# Recognition of an SCP2 domain by a nanobody

A site that combines apolar helical side chains with an accessible strand poses two chemical problems: a partner must fit the shape of the first while aligning hydrogen bonds with the second. The target here, an SCP2 domain-containing protein from Alphaproteobacteria, presented such a site to a nanobody. All structures and binding effects came from computation, and none was measured.

Target sequence: MALQDIAARLRKELETKTFSGSLKFDCGASGLIVLADGTATTEDRDADCTLRLTEDNLSNLLKGKLNPMTALVTGKIKLSGNPAVAMGLAKLLG

Starting nanobody: QVQLVESGGGLAQAGGSLRLSCAASGRTSSIFLMAWFRQPPGKEREFVAAGAVFADDTYYADSVKGRFTISRDNAKNTVYLQMNSLKPEDTAVYYCAALAPGKKSDEEAEIYWGQGTQVTVSS

The predicted pose of the binder on its target:
């Protein structure tokens, strides 16, 4: 799943759900997604929390094939900033 | 600056139970995730169970689901692993892990490990 498709999926989730704060998915050379202000974009900006992961791991996270707690403890996701913001992601996707 | 100490390992028979404890000390108020891993003899360390701090969210490896339960006593900064219906395949060194944010907002969270406690399950 390409990053533009992932961003579109997240924008669709935000049509019926809320997300507080700003969260960045940083996929390195593959690009990034910022979840903020009721939307999701592929343009870089500062965020309250950043999750660094591969594009494949982000895709699996959204498909429910990768558990976020497992990913954090195994190092598939590296977190910086405020972890409370990342907890809102579980509510958005669940 | 988080330190983790496991206890409660030992010898059990197949079908038996053990309860592991992991006491956290140091800068424990920032810990947001705690987990158990294990390393069977001659194998790589593998995930067992995880629990979010301040939420009811738990997750288990398929091999232990239904037999092991992770729990937490917030007053004691201690996480537990209740291991029931033990099998010889559960023989491993069990490690506690904790995840805490970096000191600065641009620093990645760090994982802290305990020293491990041996669990041996005989047939």
């Amino acid at each position: 799943m390409a990053l533009q498709d992932i961003a579109a999926r997240l924008r669709k989730e935000l049509e019926t759900k809320t997300f507080s704060g700003s969260l960045k998915f940083d996929c390195g050379a593959s690009g990034l997604i910022v979840l903020a202000d009721g939307t999701a974009t592929t343009e870089d900006r500062d965020a309250d929390c950043t999750l660094r992961l591969t594009e494949d791991n982000l895709s699996n996270l959204l498909k429910g094939k990768l558990n976020p707690m497992t990913a954090l403890v195994t190092g598939k996701i590296k977190l910086s900033g405020n972890p409370a913001v990342a907890m809102g992601l579980a509510k958005l996707l669940g | 600056q988080v330190q983790l100490v496991e206890s409660g390992g030992g010898l059990a028979q197949a079908g038996g139970s053990l309860r592991l404890s992991c006491a956290a000390s140091g800068r424990t108020s920032s810990i947001f995730l705690m987990a158990w891993f294990r390393q069977p003899p001659g194998k790589e360390r593998e995930f067992v169970a995880a629990g979010a701090v301040f939420a009811d969210d738990t997750y288990y490896a398929d091999s232990v689901k239904g037999r092991f339960t992770i729990s937490r006593d917030n007053a004691k900064n201690t996480v537990y692993l209740q291991m029931n219906s033990l099998k010889p395949e559960d023989t491993a060194v069990y490690y506690c892990a904790a995840l805490a944010p970096g000191k600065k907002s641009d620093e990645e969270a760090e994982i802290y490990w305990g020293q491990g406690t041996q669990v041996t399950v005989s047939s």

Numbering runs sequentially along each chain, without an antibody scheme. Initially, binder Leu33, Ala35, Phe37, Phe47 and Ile111 surrounded the target's helical Val73, while CDR2 met target Asn67, Met69 and Thr70. Binder Phe32 lay against target Leu79 and Pro83, and CDR3 formed backbone hydrogen bonds with target Leu79 and Gly81. Each design was made from the best so far, the incumbent, and compared with it.

## Ala50Phe and Glu107Gln

Binder Ala50 in CDR2 rested against target Met69, while Glu107 in CDR3 grazed target residues 79 to 81. With Ala50Phe and Glu107Gln, the binder was predicted to bind far less avidly. The new ring reached target Asn67, Met69 and Thr70, but binder Leu33, Phe47 and Asp57 each lost a helix contact. Its bulk probably crowded the helix, although neither substitution was tested alone.

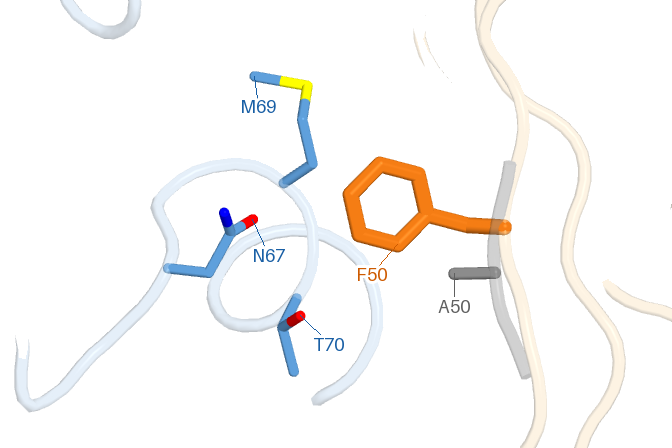
Ala50Phe, with the old side chain gray, the new one orange, and target Asn67, Met69 and Thr70 blue. Throughout, dashed lines are the polar contacts of just the one model drawn; the discussion ignores those that don't recur across predictions.

## Tyr59Lys and Ala109Gly

Binder Tyr59 in CDR2 covered target Asn67 and Thr70, and Ala109 in CDR3 shared a backbone hydrogen bond with target Leu79. In the Tyr59Lys and Ala109Gly variant, the computed association was weaker than in the incumbent. Lysine met target Asn67 and Met69. Both original CDR3 backbone bonds disappeared, although binder Gly102 formed one with target Leu79. Glycine's flexibility may have loosened the loop.

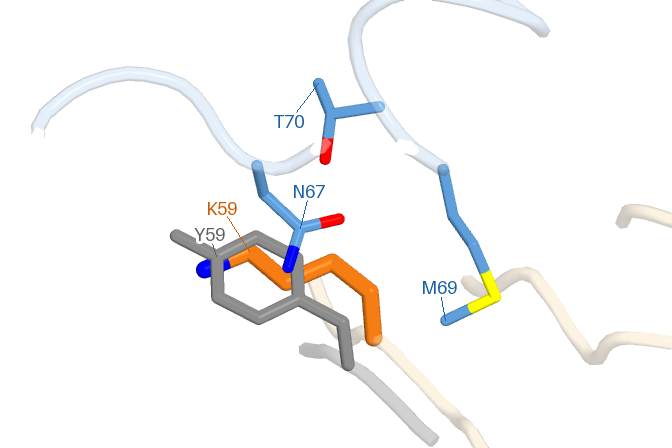
Tyr59Lys beside target Asn67, Met69 and Thr70.

## Leu33Phe and Glu108Gln

Binder Leu33 in CDR1 contacted target Met69, Leu72 and Val73; Glu108 in CDR3 formed a salt bridge with target Arg52 and leaned on target Lys78. The model indicated that Leu33Phe with Glu108Gln greatly weakened the interface. Phenylalanine exchanged target Leu72 and Val73 for Met87, and glutamine kept only target Lys78. Binder Phe47 also left target Thr70 and Val73, suggesting that the larger side chain at 33 disturbed the helix packing.

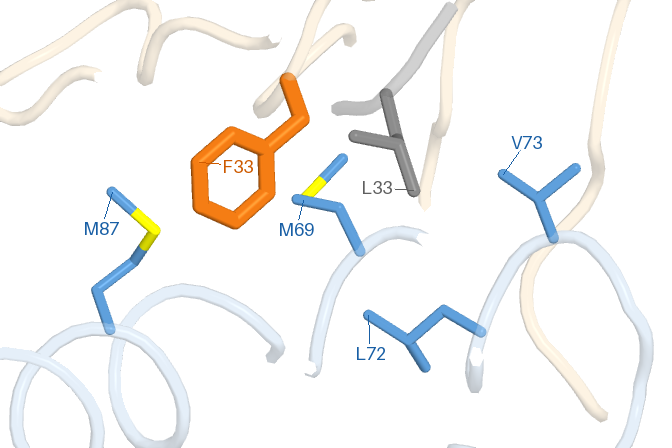
Leu33Phe with target Met69, Leu72, Val73 and Met87.

## Thr58Ser and Tyr59Trp

Binder Thr58 only brushed target Met69, while its neighbor Tyr59 lay over target Asn67 and Thr70. With Thr58Ser and Tyr59Trp, the binder was expected to bind less avidly. Serine made no steady contact, and tryptophan met target Met69 and Ala90. Three other helix contacts vanished, perhaps because the indole needed more room.

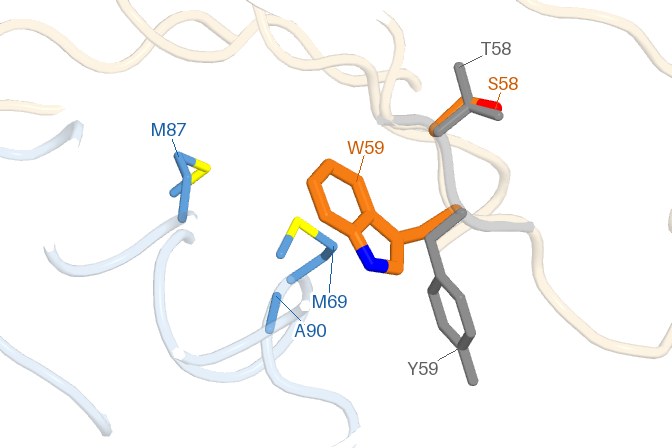
Tyr59Trp and Thr58Ser with target Met69, Met87 and Ala90, the old binder superposed on the new pose.

## Asp106Ser and Ile111Leu

In CDR3, Asp106 skimmed target Ser80 and Ile111 pressed against target Val73. In the Asp106Ser and Ile111Leu variant, predicted binding was stronger, and this design became the incumbent. Both new residues kept the same partners, so the contacts did not explain the gain.

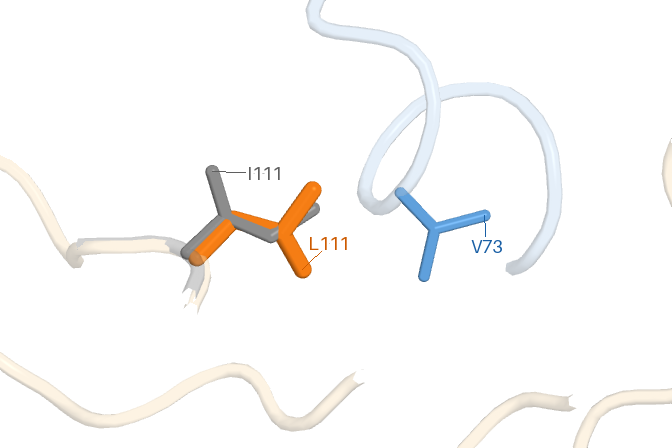
Ile111Leu beside target Val73.

## Phe32Glu, Ala35Met, Gly51Ser and Leu111Phe

Binder Phe32 in CDR1 touched target Leu79 and Pro83, binder Ala35 and Leu111 met target Val73, and Gly51 in CDR2 grazed target Met69. According to the model, Phe32Glu, Ala35Met, Gly51Ser and Leu111Phe together weakened the interface. The pose shifted, carrying binder Leu33 over to target Pro83, Ala84 and Met87. Glutamate lost target Leu79 and methionine lost target Val73, though the new phenylalanine added target Leu72. Charge and bulk plausibly disrupted an apolar fit.

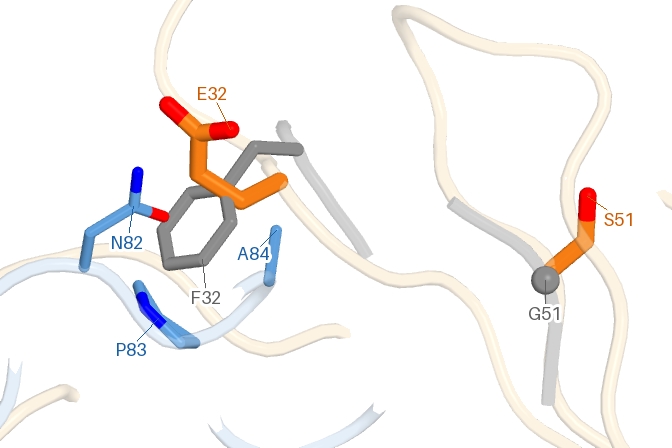
Phe32Glu and Gly51Ser with target Asn82, Pro83 and Ala84, the old binder superposed on the new pose.

## Phe32Leu and Glu107His

The ring of binder Phe32 spanned target Leu79 and Pro83, whereas binder Glu107 scarcely reached the strand. With Phe32Leu and Glu107His, the binder was predicted to hold the target far less avidly. Histidine remained peripheral, leucine retained only target Pro83, and helix contacts were lost as the pose moved. Hydrophobicity without the ring's reach may have been insufficient.

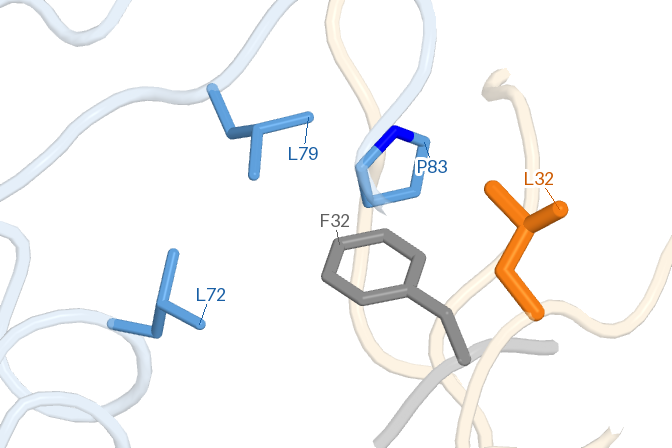
Phe32Leu with target Leu72, Leu79 and Pro83.

## Phe54Tyr, Tyr59Asn, Glu108Leu and Ala109Leu

In CDR2, Phe54 brushed target Met87 and Tyr59 covered target Asn67 and Thr70; binder Glu108 and Ala109 engaged target Arg52, Lys78 and Leu79. In the Phe54Tyr, Tyr59Asn, Glu108Leu and Ala109Leu variant, modelled binding was much weaker than in the incumbent. Asparagine hydrogen-bonded to target Thr70, but the salt bridge was gone. Binder Leu109 packed against target Leu79 while binder Phe32 lost it, suggesting competition for space, though four simultaneous substitutions obscured the cause.

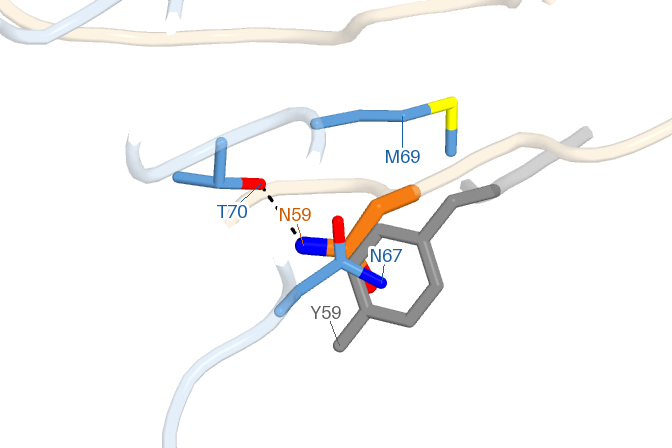
Tyr59Asn beside target Asn67, Met69 and Thr70.

## Ser105Asp and Ser106Pro

In CDR3, Ser105 shared a backbone hydrogen bond with target Gly81, and Ser106 lightly touched target Ser80. The model indicated that Ser105Asp with Ser106Pro severely weakened the interface. Neither new residue held a steady contact. In a shifted pose, binder Glu107 took over the bond, and binder Phe32 and Leu33 lost packing. Proline's restricted backbone, or the added charge, may have reshaped the loop.

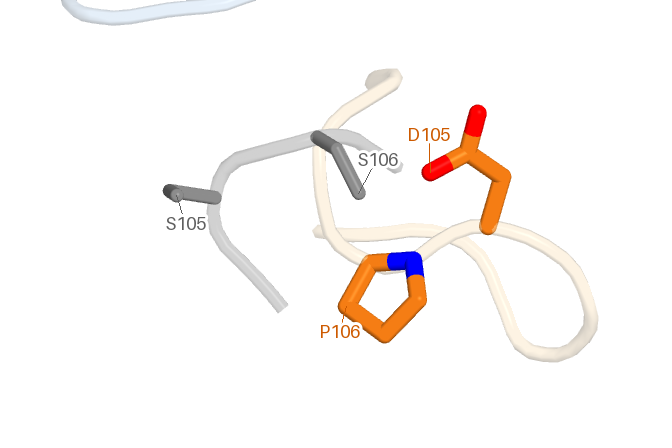
Ser105Asp and Ser106Pro, the old binder superposed on the new pose, with no target residue near enough to draw.

## Gly51Met, Thr58Asp, Tyr59Leu and Ala109Trp

Binder Gly51 and Thr58 grazed target Met69, binder Tyr59 met target Asn67 and Thr70, and binder Ala109 paired with target Leu79. With Gly51Met, Thr58Asp, Tyr59Leu and Ala109Trp, far less avid binding was expected. The pose shifted, and all three CDR2 positions disengaged. Tryptophan kept the backbone bond and added contacts from target Leu79 to Pro83, apparently at the expense of packing by binder Phe32 and Leu33.

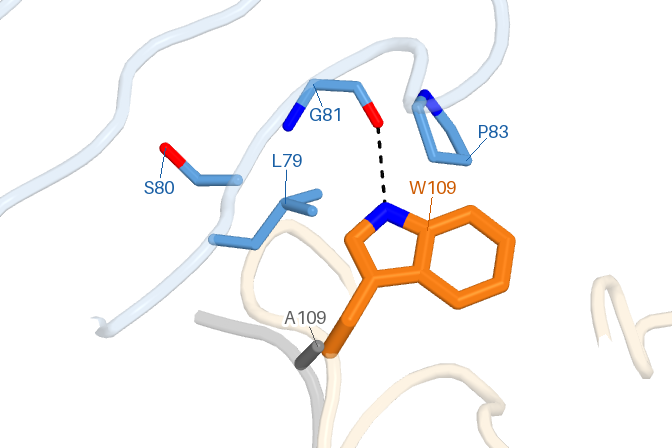
Ala109Trp with target Leu79, Ser80, Gly81 and Pro83.

## Asp57Ser and Ser105Arg

Binder Asp57 in CDR2 lay against target Met69, and binder Ser105 bonded to target Gly81. In the Asp57Ser and Ser105Arg variant, computed binding was about as strong as in the incumbent, which was retained. Both contacts survived, and arginine added a hydrogen bond to the backbone of target Ala47. Position 105 probably tolerated the change because its original bond used the main chain.

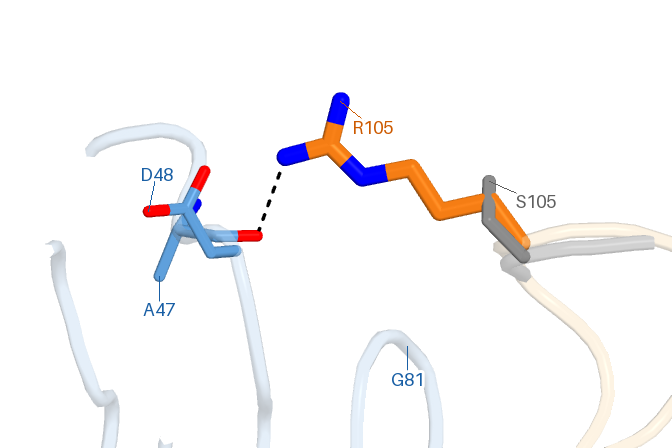
Ser105Arg with target Ala47, Asp48 and Gly81.

## Pro101Ala and Ser105Pro

Within CDR3, Pro101 rested on target Pro83 and Ser105 paired with target Gly81. By the model's estimate, Pro101Ala with Ser105Pro strengthened the interface, and both were carried forward. The two contacts persisted, and the binder's framework Phe37 picked up target Thr74, a contact also seen at the start. Proline can still accept a hydrogen bond through its carbonyl, and relocating its rigidity may have favored the bound loop shape.

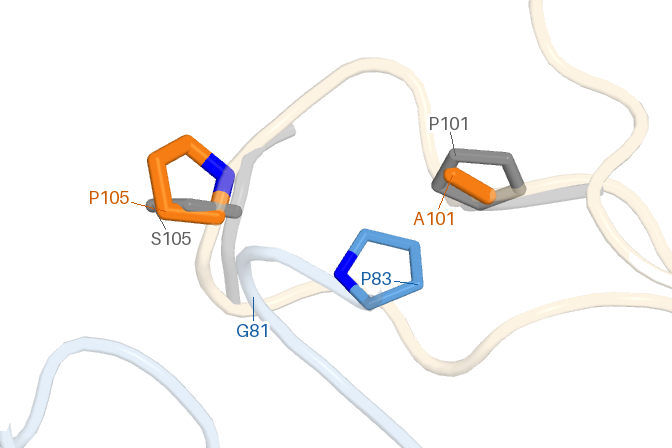
Ser105Pro and Pro101Ala with target Gly81 and Pro83.

## Tyr59Ser and Glu108Gln

Binder Tyr59 still covered target Asn67 and Thr70, and binder Glu108 engaged target Arg52, Lys78 and Leu79. With Tyr59Ser and Glu108Gln, the binder was predicted to bind much as before, so the incumbent stayed. Serine hydrogen-bonded to target Thr70, while glutamine kept only target Lys78. Either the salt bridge contributed little or the new bond offset its loss. This also cast suspicion on Leu33Phe in the earlier Glu108Gln design.

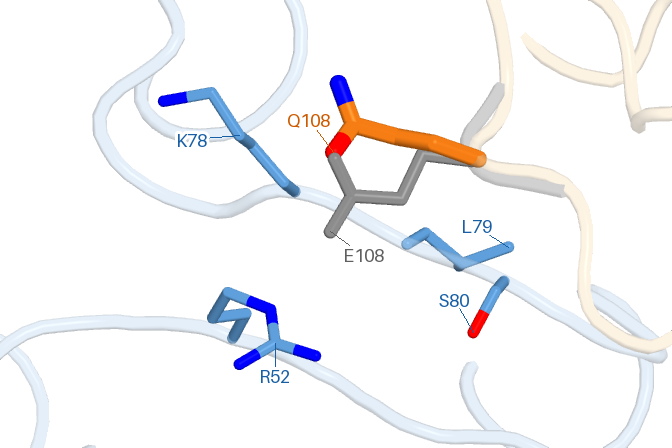
Glu108Gln with target Arg52, Lys78, Leu79 and Ser80.

## Phe32Tyr and Leu111Ile

Binder Phe32 sat against target Leu79 and Pro83, while binder Leu111 now only skimmed target Val73. In the Phe32Tyr and Leu111Ile variant, the predicted association was far weaker than in the incumbent. Tyrosine kept both partners and isoleucine packed against target Val73, yet binder Leu33, Phe37 and Phe47 each lost a helix contact. A hydroxyl may have been costly in apolar surroundings, but the reversion at 111 could also have mattered.

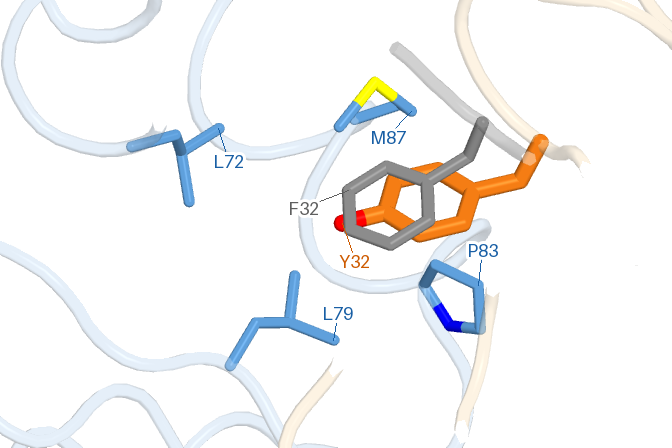
Phe32Tyr with target Leu72, Leu79, Pro83 and Met87.

## Tyr59Leu and Glu108Leu

Binder Tyr59 faced the polar target residues Asn67 and Thr70, and binder Glu108 the charged target residues Arg52 and Lys78. The model indicated that Tyr59Leu with Glu108Leu weakened the interface. The leucines touched all of these except Thr70, and binder Ala35 and Phe37 each lost a helix contact. Side chains unable to hydrogen-bond probably suited these polar margins poorly.

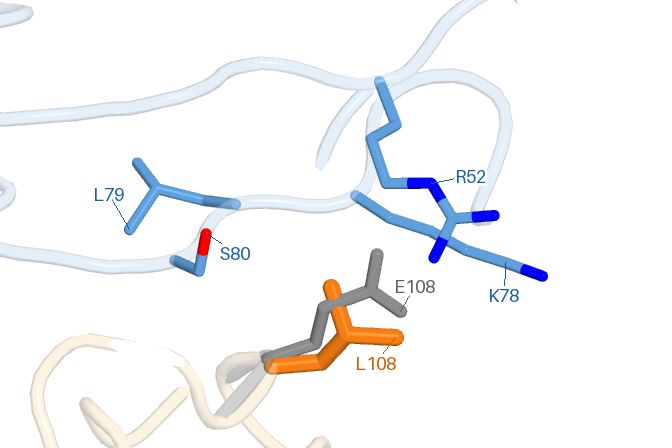
Glu108Leu with target Arg52, Lys78, Leu79 and Ser80.

## Leu33Ile, Ala55Ser, Tyr59Asn and Glu110Lys

Binder Leu33 contacted target Met69, Leu72 and Val73, and binder Tyr59 met target Asn67 and Thr70; Ala55 in CDR2 and Glu110 in CDR3 had no steady partners. With Leu33Ile, Ala55Ser, Tyr59Asn and Glu110Lys, the binder was predicted to bind more avidly, and all four were kept. Isoleucine preserved the three contacts, and asparagine touched target Asn67 and hydrogen-bonded to target Thr70. Positions 55 and 110 stayed free, while binder Ala50 lost target Met69. The new bond may have helped, although Tyr59Asn had also appeared in a much poorer design and was never isolated.

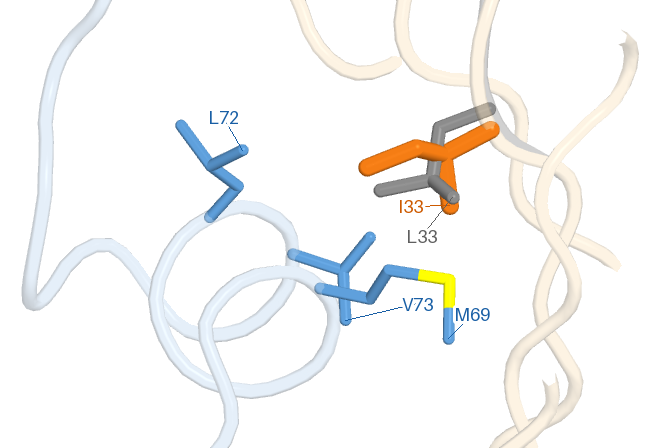
Leu33Ile with target Met69, Leu72 and Val73.

## The resulting design and the site's preferences

This last design was the best overall, with a confidently modelled interface and predicted binding far stronger than at the start. It carried Leu33Ile, Ala55Ser, Tyr59Asn, Pro101Ala, Ser105Pro, Asp106Ser, Glu110Lys and Ile111Leu.

Final nanobody: QVQLVESGGGLAQAGGSLRLSCAASGRTSSIFIMAWFRQPPGKEREFVAAGAVFSDDTNYADSVKGRFTISRDNAKNTVYLQMNSLKPEDTAVYYCAALAAGKKPSEEAKLYWGQGTQVTVSS

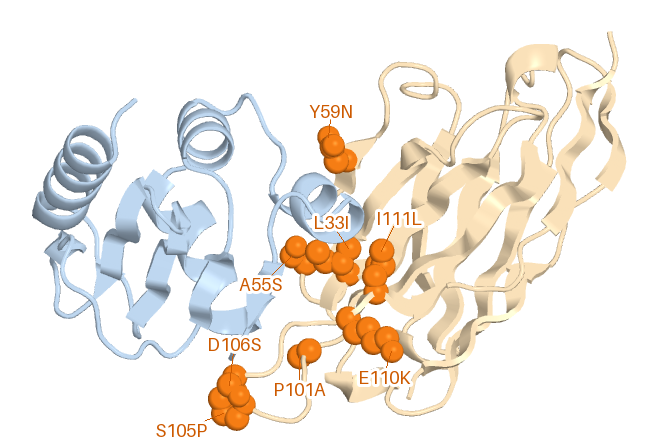
The final complex, with the target pale blue, the binder pale orange and the substituted side chains as orange spheres.

The predictions favored a closely fitted apolar surface over target Met69, Leu72 and Val73. The binder supplied it through branched aliphatic residues at 33, 99 and 111, alanine at 35, and framework phenylalanines at 37 and 47. Phenylalanine was preferred at binder position 32, against target Leu79 and Pro83, since every design replacing it fared worse. At binder position 59, a small polar side chain could hydrogen-bond to target Thr70.

Along the strand, the predictions favored backbone bonds from binder 105 and 109 to target Gly81 and Leu79, best presented by a loop with proline at 105 and alanine at 101 and 109. Glutamate suited binder position 108, though its salt bridge did not appear indispensable. They disfavored designs with added bulk at binder positions 33, 35, 50 or 109, glycine at 109, proline at 106, or leucine at 59 or 108. Because substitutions always came in groups, these preferences remained inferences, but new local contacts repeatedly failed to compensate for disturbed packing on the helix.